The target is the prevent-host-death protein from Curtobacterium.

Target sequence: MTRRDGKPLVLTTKERSDDDEAVLDIAAQLIAAVTVNEHLPLHDRLAIPYPWLKMLSRADQQQFAREIVDVARGSFSLRQPRRLLLEMQAWRNSAEAIAAGWETTEPELLDEPVVVEKP

Starting binder, a 71-residue minibinder: SLYRISARVTKKQLAVLAASLEMLERGELEIPKSYDKPSFRLLDLIAGHSRVRSVTVEEGDDTADVTIILD

Modelled complex:
Amino acid sequence: MTRRDGKPLVLTTKERSDDDEAVLDIAAQLIAAVTVNEHLPLHDRLAIPYPWLKMLSRADQQQFAREIVDVARGSFSLRQPRRLLLEMQAWRNSAEAIAAGWETTEPELLDEPVVVEKP
Amino acid sequence: SLYRISARVTKKQLAVLAASLEMLERGELEIPKSYDKPSFRLLDLIAGHSRVRSVTVEEGDDTADVTIILD
């Protein structure tokens, strides 16, 4: 889509625009974590902007720190920055499920999941 | 084919499940990460599908019974 003054425009949804801002915020936080408080392990530095990481085991916190940097590097190299957002959301989902008691009380399946026919 | 899942969840778990189903509808749900814990079976089951057909919730005092139909 092109405006009358010759500059091209991009039409997008509010949700996608908000996602792009979230990706930039994550990238900024990763840069800050890598460059500040270098005497702390990276997973402890990342828990400052992302305190929900403390819901995870220490092994998972360490794995998050290793993976999120690699995902960020790969995502921007491939020009697919939303992959970083989705990976962060996946880790946050794990922390939220643990906070909701999933680790100690797995939801009870009331019957076996089944394939059903469409009407 | 459709896939039916029925589960009993706490009220806090219901909120997480609702958020996950919303993410699934946007094509944005990733399998929850955990390398040293069992999989989150209910969330793993829903993440394997592309669309939520229906959700039925029967609320009790401390829990809710949820029936989810997925494409």

All structures and all effects on binding described here come from computation, and none has been measured.

## Mutant 1: L45→S

L45→S, in the binder's second helix, is predicted to be harmful, so the starting design remains the incumbent, the best design so far. L45 only grazes target L109 and P113, yet the serine mutant has no reliable modelled pose. Such light contact explains little, although the leucine may also support the binder's own fold.

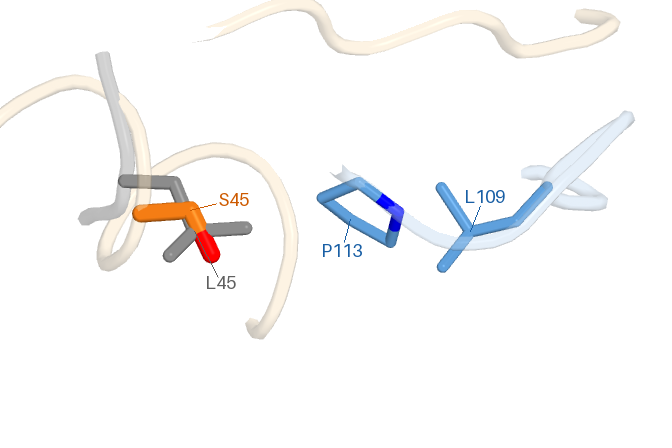
L45→S is shown near target L109 and P113, with the old side chain gray, the new one orange and target residues blue. The close-ups each come from a single predicted structure, whose polar contacts are dashed; the discussion ignores those that don't recur across predictions.

## Mutant 2: A7→Y

With A7→Y in the first strand, computed binding goes down sharply. A7 rests against target L109, between binder residues that form backbone hydrogen bonds with target E108 and L110. The mutant cannot be placed with confidence, plausibly because a tyrosine ring is too bulky for this close strand pairing.

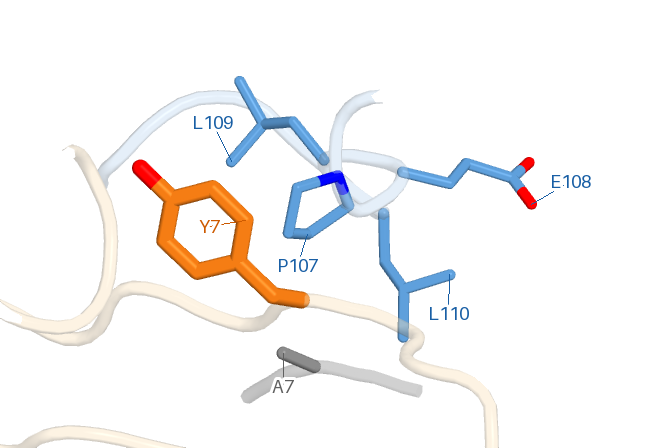
A7→Y is shown with target P107, E108, L109 and L110.

## Mutant 3: Q13→L

The Q13→L mutant is a much poorer predicted binder. From the first helix, Q13 lies against target A100, W102 and P107 and hydrogen-bonds to the backbone of target T105. Leucine is similar in size but has no amide to make that bond, which may be why no dependable complex emerges.

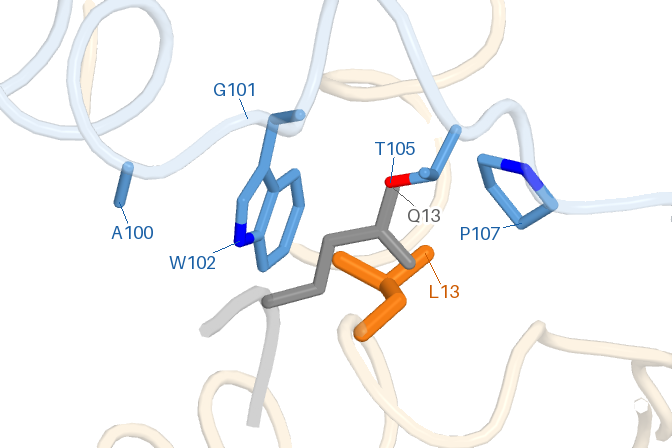
Q13→L is shown with target A100, G101, W102, T105 and P107.

## Mutant 4: R26→Y

Under R26→Y, late in the first helix, the modelled interface deteriorates. R26 forms a salt bridge with target E15, whereas the mutant's placement is uncertain. Removing a positive charge beside this acidic part of the target is a possible cause.

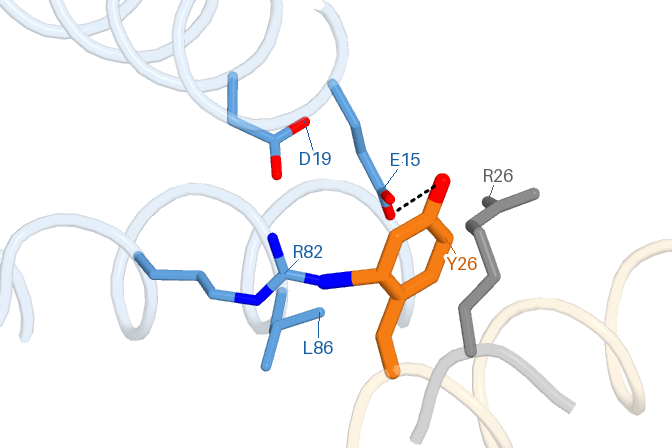
R26→Y is shown with target E15, D19, R82 and L86.

## Mutant 5: M23→Q

M23→Q, also in the first helix, is predicted to be helpful and gives a new incumbent. Methionine rests on target Q89 and N93, while glutamine keeps the Q89 contact and hydrogen-bonds to N93. An amide probably suits these polar neighbours better than a hydrophobic chain does. Binder E28 also gains packing against target R82, and binder P32 against target N93.

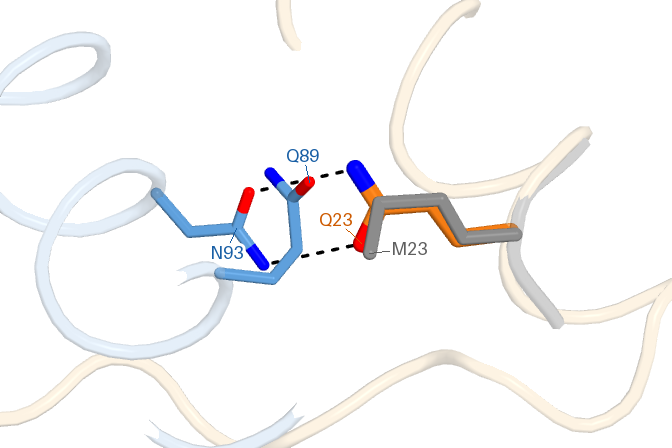
M23→Q is shown with target Q89 and N93.

## Mutant 6: V16→A

Computed binding goes down with V16→A in the first helix. Valine sits against target A97 and W102, but alanine only brushes target A100 and W102, suggesting that it underfills this hydrophobic site. Elsewhere, binder E28 loses its packing on target R82, and binder F40 on target S94.

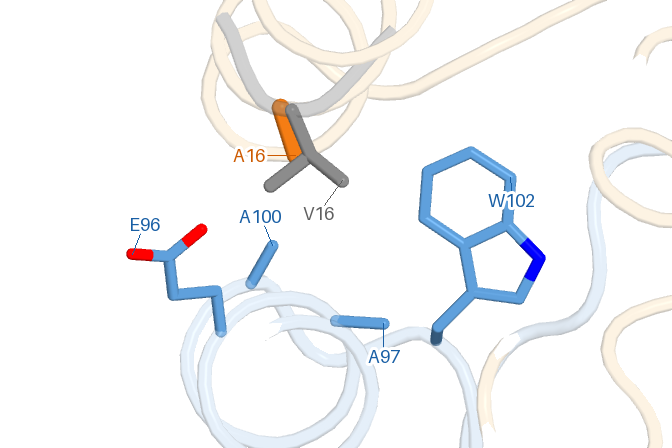
V16→A is shown with target E96, A97, A100 and W102.

## Mutant 7: L2→M

L2→M, at the start of the first strand, is predicted to be harmless, but offers no gain and is not kept. Both residues form a backbone hydrogen bond with target V116 and touch target K118. Methionine adds packing on V116, while binder E28 loses its packing on target R82. The backbone pairing may matter more here than the side chain.

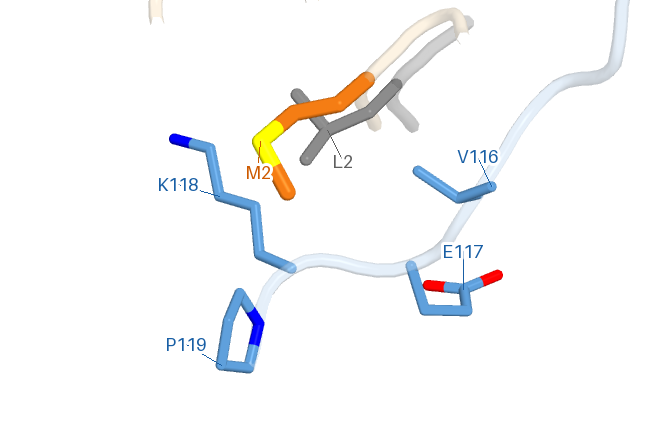
L2→M is shown with target V116, E117, K118 and P119.

## Mutant 8: F40→A

The modelled interface deteriorates severely with F40→A in the second helix. The phenylalanine ring covers target S94, A97, I98 and W102, and without it the binder finds no convincing position. A methyl group presumably leaves too much of this largely hydrophobic patch unfilled.

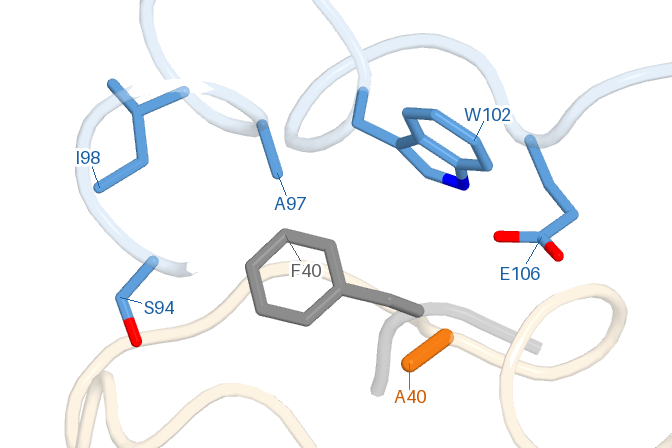
F40→A is shown with target S94, A97, I98, W102 and E106.

## Mutant 9: E30→F

E30→F, in the loop after the first helix, yields a poorer predicted binder. Glutamate lies against target L86 and A90, whereas phenylalanine retains only L86. Binder Q23 also loses its packing on target Q89, and binder P32 on target N93 and S94. This purely nonpolar ring appears to unsettle nearby contacts without adding any of its own.

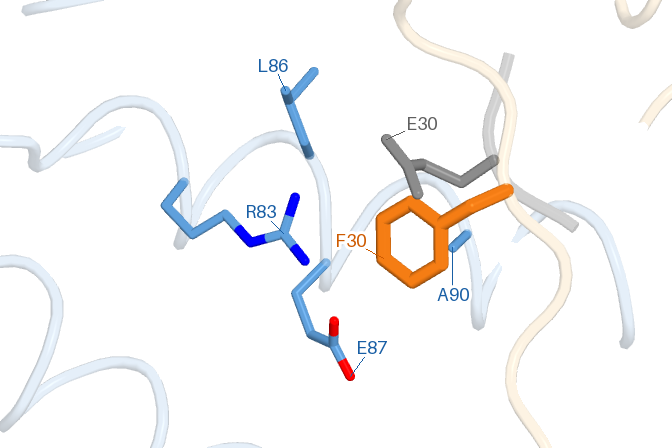
E30→F is shown with target R83, L86, E87 and A90.

## Mutant 10: K37→M

K37→M, just before the second helix, leaves computed binding about level, and the incumbent stands. Lysine's salt bridge with target E103 gives way to methionine packing on target I98, W102 and E103, while binder E28 loses its packing on target R82. The new hydrophobic contact seems roughly to offset what is lost.

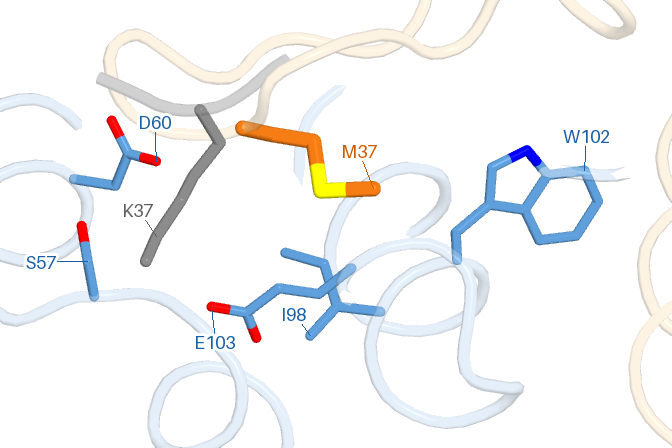
K37→M is shown with target S57, D60, I98, W102 and E103.

## Mutant 11: Q23→T

Q23→T is predicted to be very harmful. The incumbent's glutamine touches target Q89 and hydrogen-bonds to target N93, but the threonine mutant has no trustworthy pose. Methionine and glutamine both reach these residues, so length is probably needed before polarity can help. Threonine is short, and its branching is also less favorable in a helix.

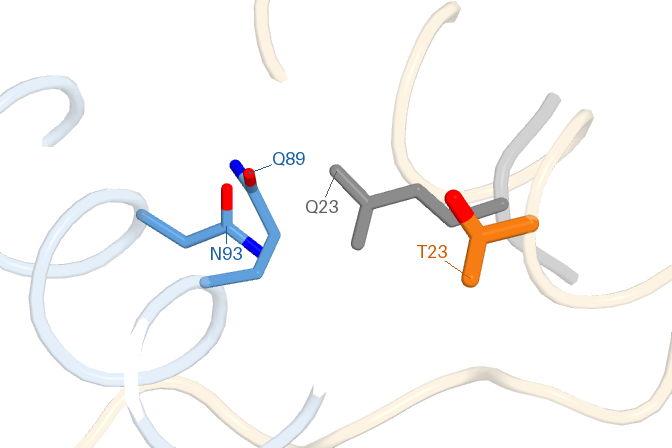
Q23→T is shown with target Q89 and N93.

## Mutant 12: L43→I

With L43→I in the second helix, the modelled interface holds steady, and leucine is retained. Both side chains lie against target W102. They match in size and hydrophobicity, and the tryptophan appears indifferent to where the chain branches.

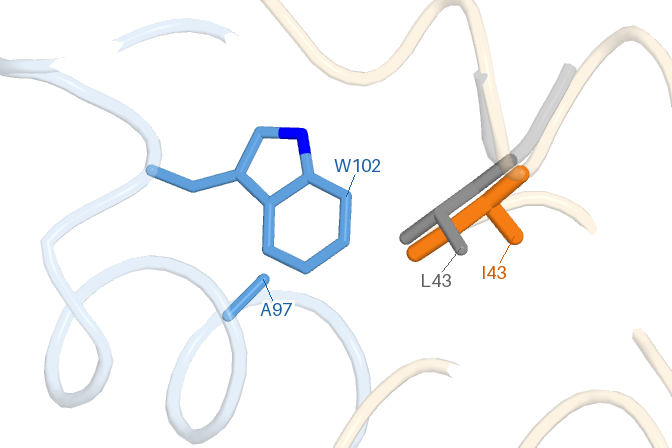
L43→I is shown with target A97 and W102.

## Mutant 13: K12→Y

K12→Y, in the first helix, is predicted to be harmless but does not displace the incumbent. Lysine and tyrosine each touch only target A100. That small contact can apparently be supplied by either an aliphatic stem or a ring, with no need for a charge.

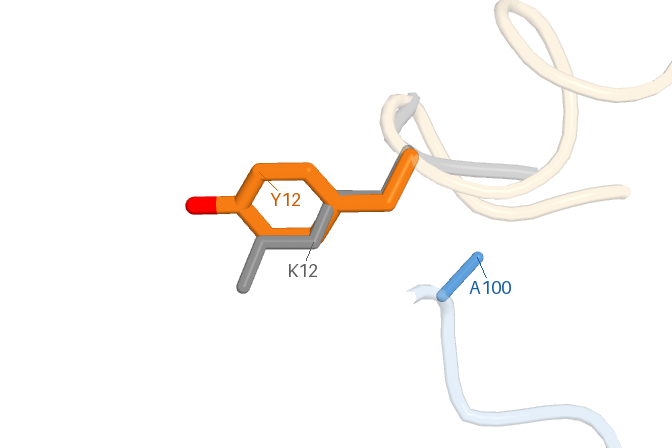
K12→Y is shown with target A100.

## Mutant 14: L2→F

Computed binding barely moves with L2→F, so leucine stays. Phenylalanine preserves the backbone hydrogen bond to target V116 and the contact with target K118. Binder R53 no longer sits near the like charge of K118, but no net benefit follows. As with methionine, the result suggests that this position accepts various hydrophobic side chains.

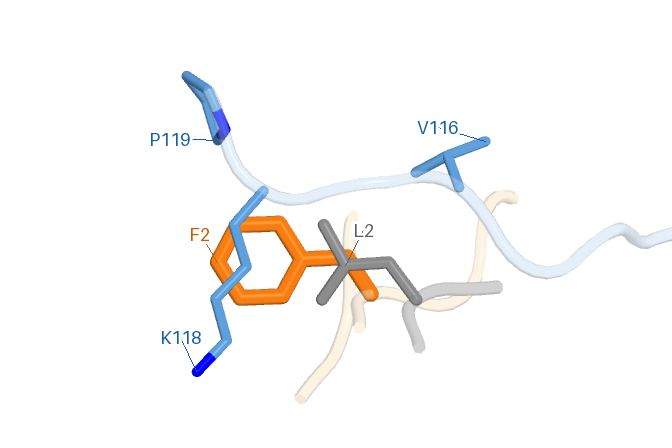
L2→F is shown with target V116, K118 and P119.

## Mutant 15: V16→M

The V16→M mutant is a poorer predicted binder. Methionine keeps valine's contacts with target A97 and W102 and extends to target N93 and E96, but binder F40 loses its packing on target S94. Since alanine also does worse, the site seems to favor valine's intermediate size over either a smaller or a longer side chain.

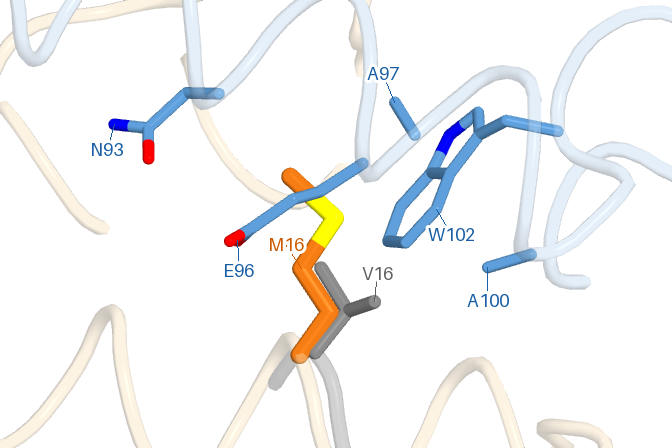
V16→M is shown with target N93, E96, A97, A100 and W102.

## Mutant 16: S39→Y

With S39→Y in the second helix, the modelled interface improves, and this mutant becomes the incumbent. Serine scarcely reaches target E106, whereas tyrosine lies against target A97 and W102 and gains a hydrogen bond to target E103 involving the backbone. The ring probably helps by covering hydrophobic surface that serine cannot.

Other contacts shift as well. Binder V9 now meets target W102, and binder Q13 trades its contact with target P107 for packing on target G101 and a hydrogen bond to its backbone. Binder A7 loses its packing on target L109, and binder Q23 on target Q89.

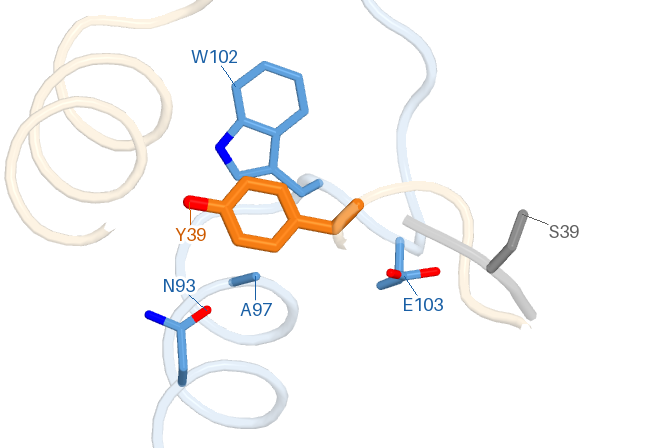
S39→Y is shown with target N93, A97, W102 and E103, with the old binder laid onto the new pose.

## Mutant 17: E30→Y

E30→Y makes an essentially equal predicted binder and is not carried forward. In the current incumbent, E30 forms a salt bridge with target R83 and touches target L86. Tyrosine gives up the bridge, but packs on target L86, E87 and A90 and hydrogen-bonds to E87. Changes elsewhere are mixed: binder A7, V16 and Q23 gain contacts, while binder S6, Q13 and S20 lose some. The hydroxyl may explain why tyrosine is tolerated where phenylalanine is not, although the two are tested on different incumbents.

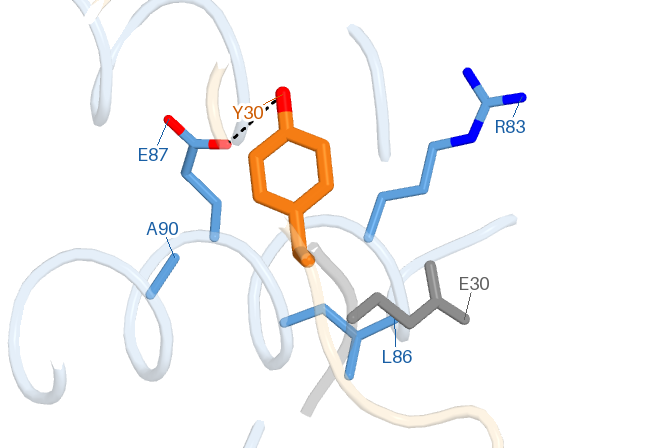
E30→Y is shown with target R83, L86, E87 and A90.

## Mutant 18: L17→Q

Computed binding goes down steeply with L17→Q in the first helix. Leucine rests on target W102, and the glutamine mutant yields no credible complex. A polar amide is probably a poor fit in the hydrophobic cluster around this tryptophan, and it may disturb the binder's core too.

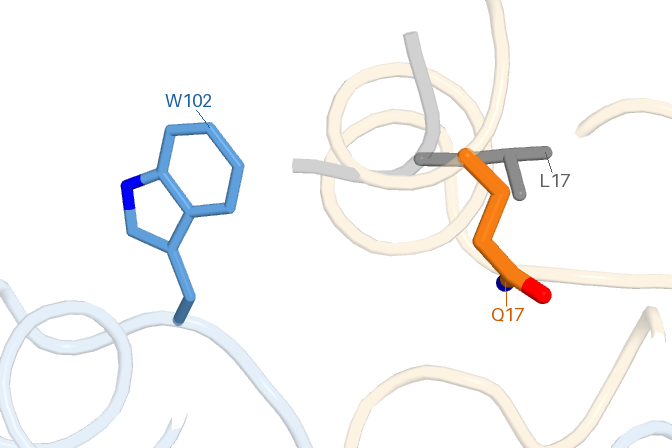
L17→Q is shown with target W102.

## Mutant 19: F40→W

F40→W is predicted to be helpful, and the mutant takes over as incumbent. In the model containing Y39, binder F40 lies against target A90, N93 and S94. Tryptophan keeps the packing on A90 and N93 and hydrogen-bonds to S94. Set beside the alanine result, this suggests that the site needs a large ring and rewards one that can donate a hydrogen bond. Binder Q23 also regains its packing on target Q89 and moves its hydrogen bond from Q89 to N93. Binder V9 loses its packing on target W102, and binder Q13 on target G101.

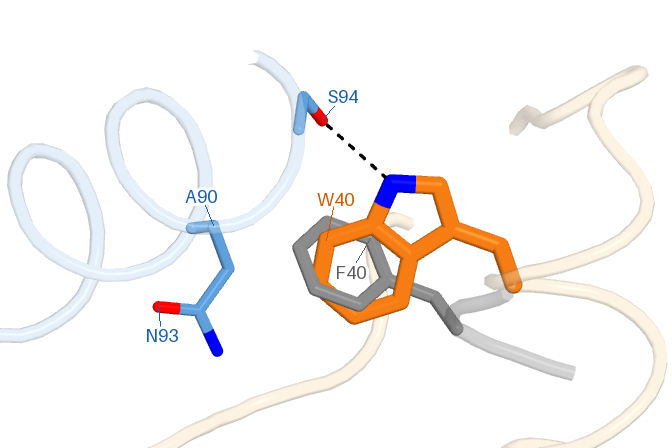
F40→W is shown with target A90, N93 and S94.

## The final design

The best design overall combines M23→Q, S39→Y and F40→W. It is a far better predicted binder than the starting design, and its interface is modelled with confidence.

Final binder: SLYRISARVTKKQLAVLAASLEQLERGELEIPKSYDKPYWRLLDLIAGHSRVRSVTVEEGDDTADVTIILD

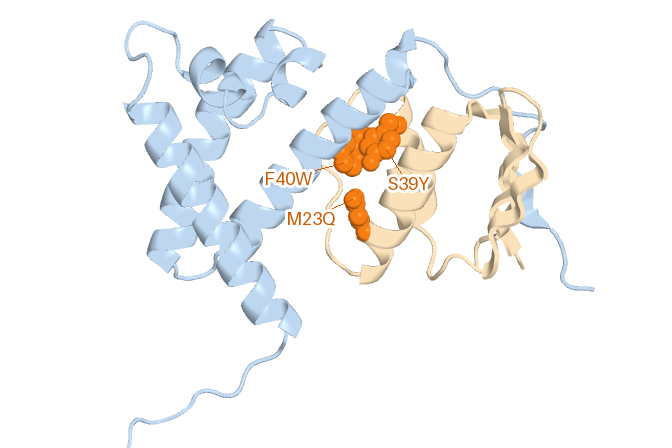
The whole final complex is shown with the target pale blue, the binder pale orange and the side chains that differ from the start as orange spheres.

## What the target wants from a binder

The predictions favor a binder that pairs a strand with the target's C-terminal segment and covers the adjoining helical surface. Binder L2, R4, S6 and R8 form backbone hydrogen bonds with target V116, V114, L110 and E108, respectively. Along this strand, binder position 2 accepts several hydrophobic residues, while position 7 does far better with alanine than with bulky tyrosine.

On the helical surface, the models favor large aromatics with polar groups. Binder Y39 covers target A97 and W102 and, in the final complex, hydrogen-bonds to target N93, while binder W40 packs on target A90 and N93 and bonds to target S94. Around target W102, they prefer valine at binder position 16, leucine at 17, and leucine or isoleucine at 43. Long amide side chains suit the polar contacts, with binder Q13 reaching the backbone of target G101 and T105, and binder Q23 reaching target Q89 and N93.

Binder positions 12 and 37 tolerate the uncharged replacements tried, and position 30 accepts glutamate or tyrosine, though phenylalanine is disfavored. The predictions also argue against shrinking the binder's ring at 40, moving to a smaller or longer residue at 16, removing the amide at 13, shortening the side chain at 23, replacing R26 with tyrosine, or making the leucines at 17 and 45 polar.